Designing an antibody against an Oligoflexus antitoxin

The target is an MbcA/ParS/Xre family antitoxin protein from Oligoflexus, possibly a single domain of it.

Target sequence: MPNITAPSINQKERDRILTQAVLKAAGILALSQNDLSQIIGESEATMSRTFQGARTIRERSKEGELAVMLIRAFRSLDAIVGGKEQAIRHWFHTSNRHMGEMVPAELVKSVEGLSHVCAYLDAMRGKI

The binder is an antibody Fv, with residues numbered sequentially along each chain.

Starting design: VH: QVQLQQSGPELVRPGASVKISCKASGYTFTRSSMNWVKQRPGQGLEWIGWILLLFGSIKYNEKFKGKATLTVDKSSSTAFMQLSSLTSEDSAVYFCATHYYGIADYWGQGTTVTVSS VL: DIVMTQAAFSNPVTLGTSASISCRSSKSLLGPFNINFLYWYLQRPGQSPQLLIYRASNRFSGVPDRFSGSGSGTDFALRISRVEAEDVGVYYCGQHLEDPDTFGTGTKLELK

The two are predicted to dock like this:
């Protein structure tokens, strides 16, 4: 095992902040632990440890990239509805025509679907 | 930049079938819907149906079920509409149109289908 | 199906003056996020329809600012200030809230 370097304190803090943000977003979006594990590509066991505080999501990982995308989708939706959590949950869990009659909460479980939801919400907010 | 190029005019006999193409360029084909619209002289615009390409969903206006069949070839970014069992009521201009996230809307130039005996 | 109602002809207008075209839907077009899924199109003879206004009030790219849309719910209007000769054609309203997409029968803009 030649060179194993622990993350810097700044990187550990970024990982902690990311983890807290995605868990908060998942809570408001009414996503279960199993839902979040499917969205960011981790096992249920790994996600259980993350919810318990025994693990952080590494910002510089594929899991971290997907977590950032989910947080962006959440923030866009939150901005559109002015912080109304019931409106956030309603839209996120309701099928609609613009999502191919699919539910956004299910779409975000694939990279392509998550990207689509992000792009759609950006368009609804008036961002390109 | 966004361009929808349709196939040329068709003169066909009653009872035949015709297949119209719509080749897309200048945008991400899979991030939009492809719609088909019929226009007869003096009758305005009738929506035929759409394919939402990302999910493979297809929806038809009930009036056109059994008349129109929508397909796509993703590798060539081309959408198709086949019209079957043609009658004089099918003589019209047919448009393809893409809807990009409800904020943009682009139309092909139209394909005239003339059904004559 | 949502029925879209338009008059067949506008009131005739003189070049350089304003015109207004009305559209009424049989059902509210308010969708998610309180967005009206109402669209305005112009079709000149021999051409395909072209988008003017999306979501009731937003001008599409390249559309002159003399075009504006207004209204909400079931009642909508397209206003054209300083009408020019190139504005002549048939104006359609359409809805993209529910399948099937439906369009009004079109309003022909007439010059005096």
């Amino acid at each position: 095992m030649p060179n194993i370097t622990a993350p810097s304190i700044n990187q550990k803090e970024r990982d902690r902040i990311l983890t807290q943000a995605v868990l908060k977003a998942a809570g408001i979006l009414a996503l279960s632990q199993n839902d979040l594990s499917q969205i960011i590509g981790e096992s249920e066991a790994t996600m259980s440890r993350t919810f318990q505080g025994a693990r952080t999501i590494r910002e510089r990982s594929k899991e971290g990239e997907l977590a950032v995308m989910l947080i962006r989708a959440f923030r866009s939706l939150d901005a559109i509805v002015g912080g109304k959590e019931q409106a956030i949950r309603h839209w996120f869990h309701t099928s609609n025509r613009h999502m191919g009659e699919m539910v956004p909460a299910e779409l975000v479980k694939s990279v392509e679907g998550l990207s689509h939801v992000c792009a759609y919400l950006d368009a609804m907010r008036g961002k390109i | 930049q966004v361009q929808l190029q349709q196939s040329g005019p068709e003169l066909v006999r009653p009872g035949a079938s015709v297949k119209i193409s719509c080749k897309a360029s200048g945008y991400t084909f899979t991030r939009s819907s492809m719609n088909w619209v019929k226009q007869r002289p003096g009758q305005g615009l009738e929506w035929i149906g759409w394919i939402l390409l990302l999910f493979g969903s297809i929806k038809y206006n009930e009036k056109f079920k059994g008349k129109a069949t929508l397909t796509v070839d993703k590798s060539s970014s081309t959408a198709f509409m086949q019209l079957s069992s043609l009658t004089s009521e099918d003589s019209a201009v047919y448009f393809c149109a893409t809807h990009y996230y409800g904020i943009a809307d682009y139309w092909g130039q139209g394909t005239t289908v003339t059904v004559s005996s | 199906d949502i029925v879209m109602t338009q008059a067949a002809f506008s009131n005739p207008v003189t070049l350089g003056t304003s015109a207004s075209i009305s559209c009424r839907s049989s059902k509210s077009l308010l969708g998610p996020f309180n967005i009206n899924f109402l669209y305005w199109y112009l079709q000149r003879p021999g051409q395909s329809p072209q988008l003017l206004i999306y979501r009731a009030s937003n001008r599409f790219s390249g559309v002159p600012d003399r075009f504006s849309g207004s209204g909400s719910g079931t009642d909508f209007a397209l206003r054209i200030s300083r009408v020019e000769a190139e504005d002549v054609g048939v104006y359609y309203c359409g809805q993209h809230l529910e399948d099937p997409d439906t369009f009004g029968t079109g309003t022909k803009l007439e010059l005096k």

The target's site combines helical surfaces, including Leu77 to Val81, Trp91 and Glu112 to Met124, with a loop from Thr94 to Met102. All structures and outcomes here are computed, and none comes from an experiment. Below, binder residues are marked heavy-chain or light-chain, and unmarked ones belong to the target.

1. Is heavy-chain Tyr101→Lys a change you would regret ordering, going by predicted binding? Probably, as it gets far worse. This CDR-H3 tyrosine lies against His116, Ala119, Tyr120 and Ala123, and with lysine the complex can no longer be modelled reliably. A flexible, charged chain is likely a poor substitute for a ring on this largely nonpolar helix face.

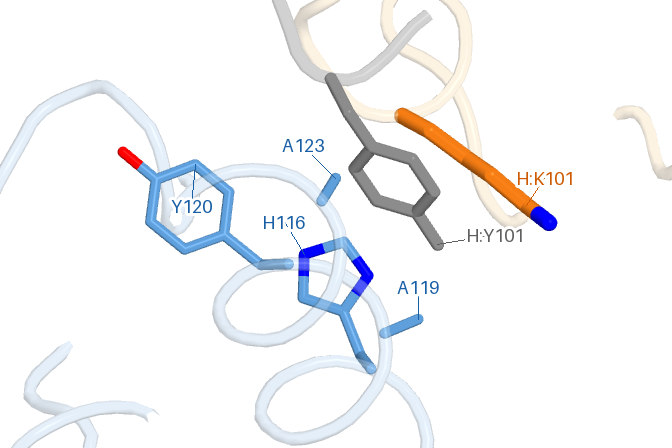
Heavy-chain Tyr101→Lys beside His116, Ala119, Tyr120 and Ala123, with the old side chain gray, the new one orange and target residues blue. Only one of the repeated predictions is pictured each time, with dashes for its possible hydrogen bonds; the text goes by what most predictions agree on, which may be fewer bonds.

2. Is the light-chain Phe33→Tyr variant expected to bind the target worse? Yes, much worse. This CDR-L1 phenylalanine nestles among Leu77, Ile80, Val81, Trp91, Leu121 and Met124, whereas the tyrosine variant finds no dependable placement. The greasy pocket probably lacks room or a hydrogen-bond partner for the added hydroxyl.

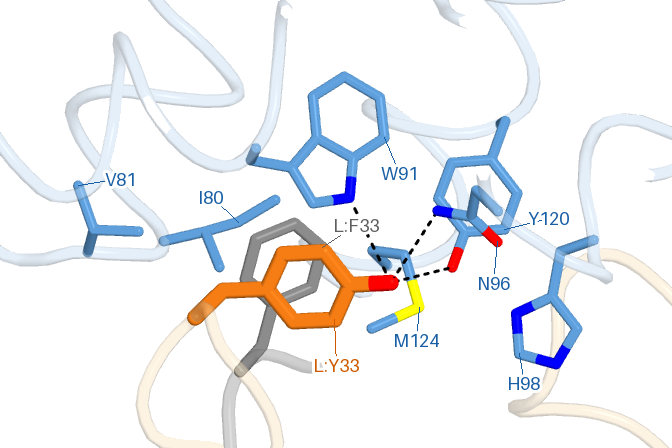
Light-chain Phe33→Tyr, shown with target residues including Ile80, Val81, Trp91 and Met124.

3. Which better describes the heavy-chain Leu54→Glu variant, a stronger predicted binder than the best design so far or a weaker one? Neither; it is about equivalent. Leucine in CDR-H2 rests against Glu112 and His116, while glutamate only grazes them. Contacts gained elsewhere, including a hydrogen bond from heavy-chain Tyr101 to His116, may offset the loss. The leucine stays.

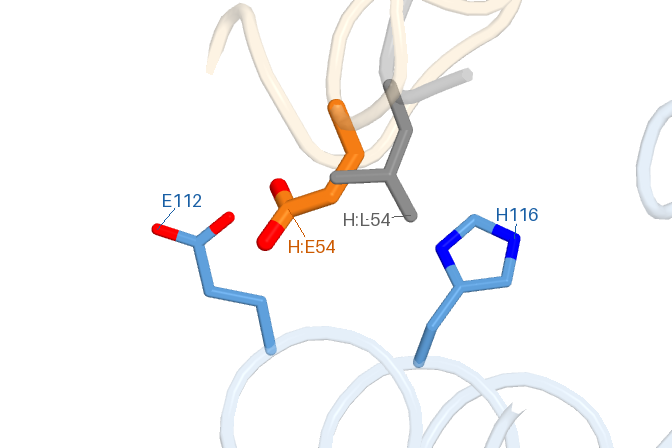
Heavy-chain Leu54→Glu near Glu112 and His116.

4. Compare the light-chain Asp99→Thr variant with the best design so far: which is modelled to bind more tightly? The variant, so this change carries forward. The CDR-L3 aspartate forms a salt bridge with Arg97 but also sits near the negatively charged Glu101. Threonine only brushes both, so relief from repulsion may outweigh the lost bridge. Elsewhere, heavy-chain Trp50 reaches Gly100, light-chain Pro32 meets Trp91, and light-chain His96 gains a backbone hydrogen bond with His98.

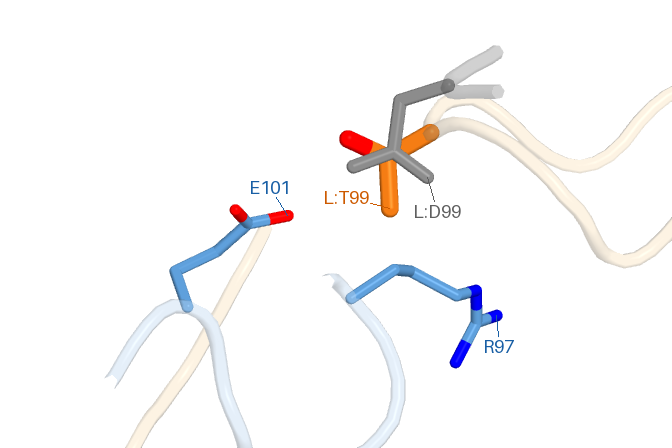
Light-chain Asp99→Thr near Arg97 and Glu101.

5. Can you tell whether the light-chain Phe37→Trp variant is predicted to bind more tightly or more loosely than the best design so far? Neither; it does about as well. Either ring in this CDR-L1 position leans on His98. The larger one finds no new partner and some contacts elsewhere lapse, including a hydrogen bond from heavy-chain Arg31 to Ser115. Phenylalanine remains.

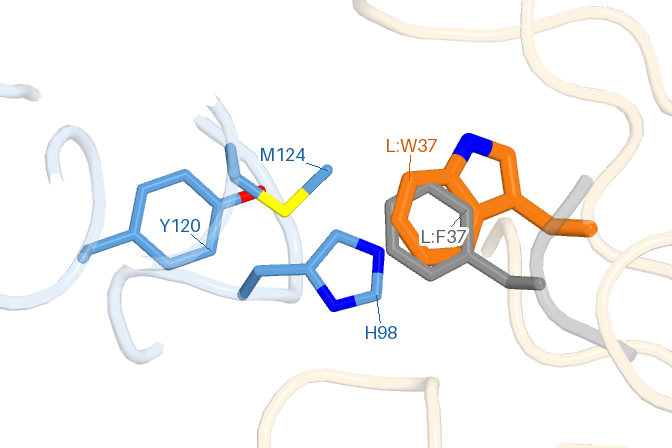
Light-chain Phe37→Trp with His98, Tyr120 and Met124.

6. Does light-chain Asp101→Asn weaken predicted binding? Yes, severely. This CDR-L3 aspartate makes a salt bridge with Arg97, and the asparagine variant yields no trustworthy complex. The two side chains are similar in shape, which points to the lost charge as the cause.

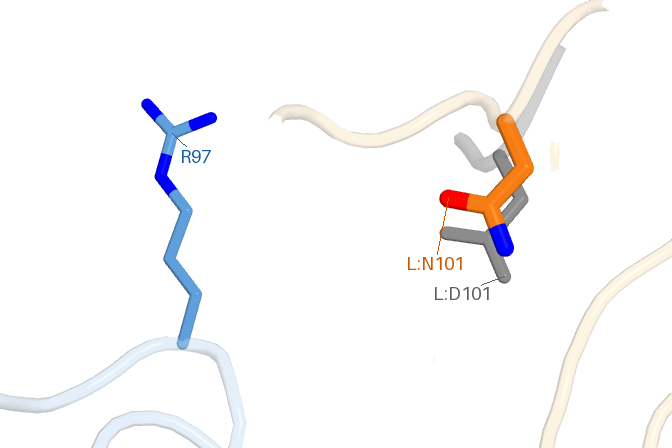
Light-chain Asp101→Asn beside Arg97.

7. Would the predicted binding make you regret ordering heavy-chain Trp50→Arg? Not really; it is about unchanged. The CDR-H2 tryptophan touches Gly100. Arginine instead forms a salt bridge with Glu101 but brings its positive charge close to Arg97, so gains and costs may cancel. Tryptophan is retained.

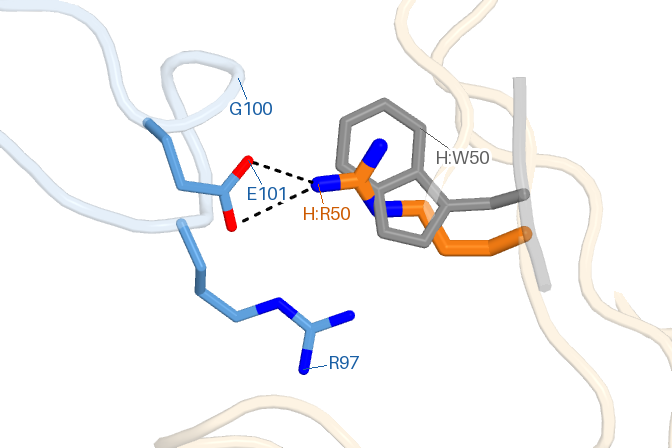
Heavy-chain Trp50→Arg with Arg97, Gly100 and Glu101.

8. Is the light-chain Pro32→Phe variant going to bind worse in the model? No, better, and it becomes the best design so far. Proline in CDR-L1 contacts only Trp91, while phenylalanine spreads across His90, Trp91, Thr94 and Asn96. The broader packing seems to more than repay the loss of a backbone hydrogen bond between light-chain His96 and Arg97.

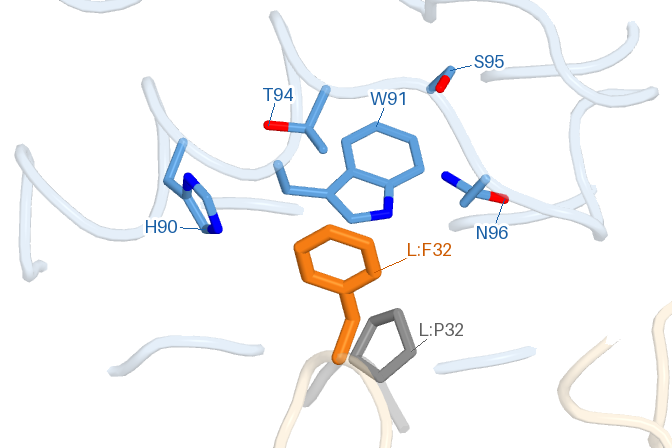
Light-chain Pro32→Phe beside His90, Trp91, Thr94, Ser95 and Asn96.

9. Made on this updated design, does light-chain Asp101→Asn give a stronger predicted binder or a weaker one? A weaker one, though the drop is smaller than in trial 6. The salt bridge with Arg97 becomes a neutral hydrogen bond. Light-chain His96 switches its backbone hydrogen bond from His98 to Arg97, and light-chain Phe33 loses touch with Leu121. Both trials suggest that Arg97 prefers a charged partner here, and aspartate stays.

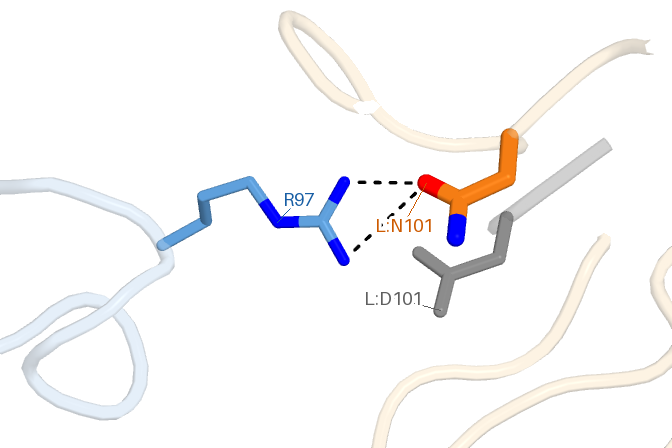
Light-chain Asp101→Asn with Arg97.

10. Set the heavy-chain Ile103→Ala variant beside the best design so far: which is expected to bind more tightly? Neither; they look equivalent. Isoleucine in CDR-H3 contacts Ala123, and alanine contacts Ile128 instead. One small nonpolar contact replaces another, suggesting that bulk matters little here. The change is not kept.

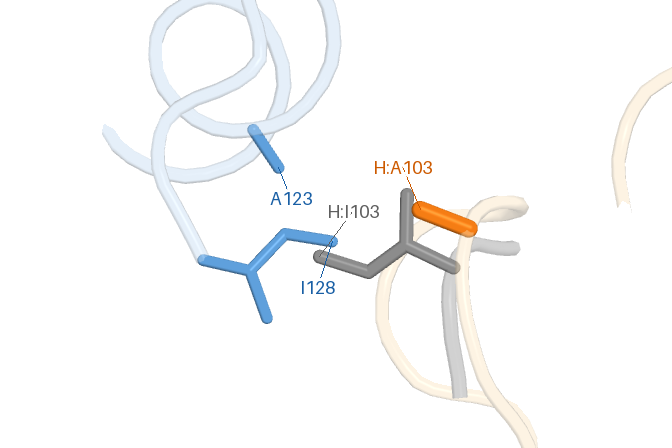
Heavy-chain Ile103→Ala near Ala123 and Ile128.

11. Would you say the heavy-chain Leu52→Trp variant is predicted to bind more tightly or more loosely than the best design so far? More tightly, and it is carried forward. Leucine in CDR-H2 hardly reaches Gly100, whereas tryptophan lies against both His98 and Gly100. Glycine leaves the loop backbone exposed, which plausibly suits a broad, flat ring. Heavy-chain Trp50 and Lys59 also gain contact with Glu101, the lysine through a salt bridge.

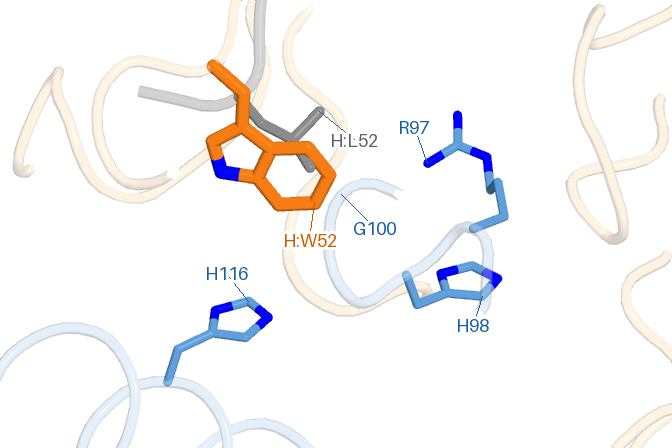
Heavy-chain Leu52→Trp with Arg97, His98, Gly100 and His116.

12. Does heavy-chain Trp50→Lys weaken modelled binding? Yes, greatly. By now the tryptophan covers Arg97, Gly100 and Glu101, while lysine merely skims Arg97. Among other losses, the salt bridge from heavy-chain Lys59 to Glu101 disappears. Positive charge alone is an unlikely explanation, since arginine was tolerated in an earlier design. More likely, lysine gives up the packing without gaining the salt bridge that arginine made. Tryptophan stays.

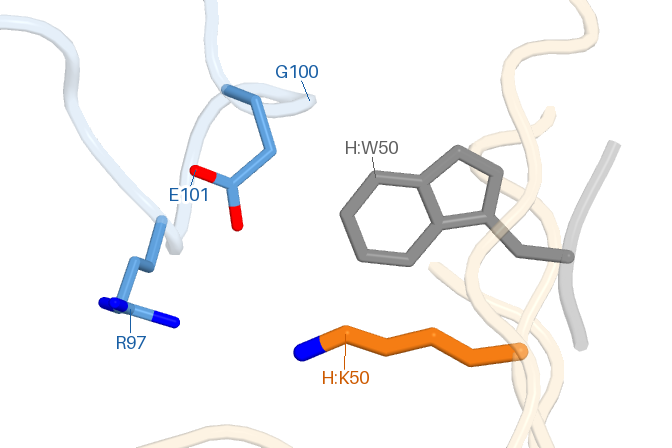
Heavy-chain Trp50→Lys beside Arg97, Gly100 and Glu101.

13. Is heavy-chain Arg31→Gln an order you would regret, judging by predicted binding? Not really; little changes. At this stage the CDR-H1 arginine only grazes Ser115, His116 and Ala119, and glutamine only grazes His116, so there seems little to lose. A new hydrogen bond from heavy-chain Ser57 to the Gly100 backbone brings no clear benefit, and arginine remains.

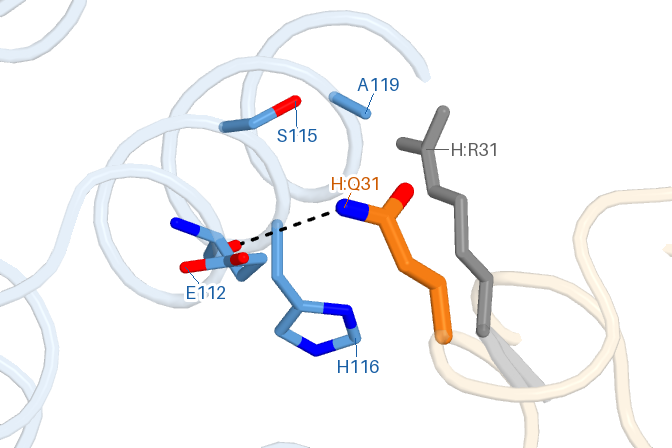
Heavy-chain Arg31→Gln near Glu112, Ser115, His116 and Ala119.

14. Is the heavy-chain Tyr101→Phe variant expected to bind worse? No, about equally. Both rings lie against His116, Ala119 and Tyr120, with phenylalanine touching Ala123 in place of Ile128. Heavy-chain Ile103 loses Ala123 and light-chain Phe33 loses Met124, at no evident cost. Together with trial 1, this suggests that the ring matters and the hydroxyl is optional. Tyrosine is retained.

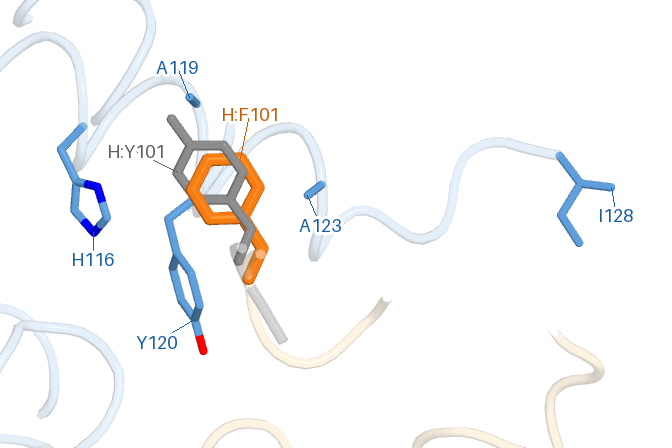
Heavy-chain Tyr101→Phe with His116, Ala119, Tyr120, Ala123 and Ile128.

15. Which better describes the heavy-chain Trp52→Thr variant, a stronger predicted binder or a weaker one? A weaker one, so tryptophan stays. The ring covers His98 and Gly100, but threonine makes no lasting contact with the target. Heavy-chain Trp50 also loses Arg97, and heavy-chain Phe55 loses Met99 and Gly100. Like leucine before it, threonine appears too small to engage the loop.

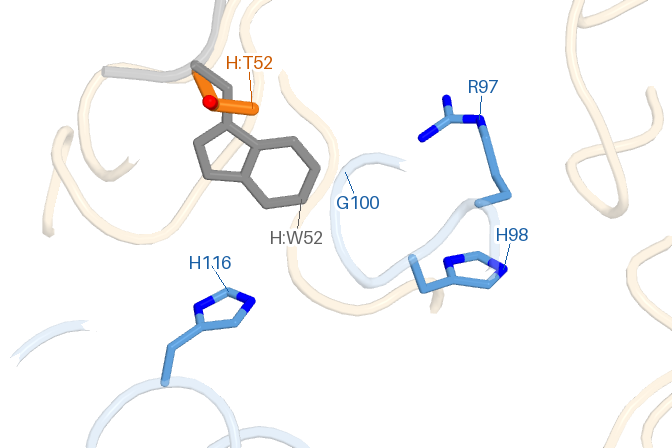
Heavy-chain Trp52→Thr with Arg97, His98, Gly100 and His116.

The best design overall comes from trial 11 and combines light-chain Asp99→Thr, light-chain Pro32→Phe and heavy-chain Leu52→Trp. It is predicted to bind far better than the starting design, with a confidently modelled interface in which light-chain Thr99 now hydrogen-bonds to Glu101.

Final design: VH: QVQLQQSGPELVRPGASVKISCKASGYTFTRSSMNWVKQRPGQGLEWIGWIWLLFGSIKYNEKFKGKATLTVDKSSSTAFMQLSSLTSEDSAVYFCATHYYGIADYWGQGTTVTVSS VL: DIVMTQAAFSNPVTLGTSASISCRSSKSLLGFFNINFLYWYLQRPGQSPQLLIYRASNRFSGVPDRFSGSGSGTDFALRISRVEAEDVGVYYCGQHLETPDTFGTGTKLELK

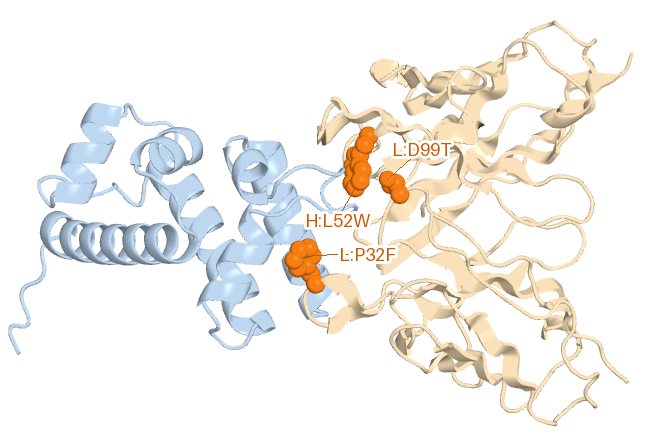
The final complex, with the target pale blue, the binder pale orange and side chains that differ from the start as orange spheres.

For this target, the predictions favor aromatic packing backed by well-placed charges. They prefer phenylalanine at light-chain 33 in the hydrophobic pocket and at light-chain 32 beside His90 and Trp91, and tyrosine or phenylalanine at heavy-chain 101 on the helix. Tryptophans at heavy-chain 50 and 52 suit the loop around Gly100. Arg97 is best met by aspartate at light-chain 101, while light-chain 99, near Glu101, does better with neutral threonine. Heavy-chain Phe55 and Lys59 also make contacts but were never varied. Heavy-chain 31, 54 and 103 and light-chain 37 each tolerate the substitution tried.

The predictions argue against a hydroxyl at light-chain 33, lysine at heavy-chain 50 or 101, a small side chain at heavy-chain 52, and removing the negative charge at light-chain 101.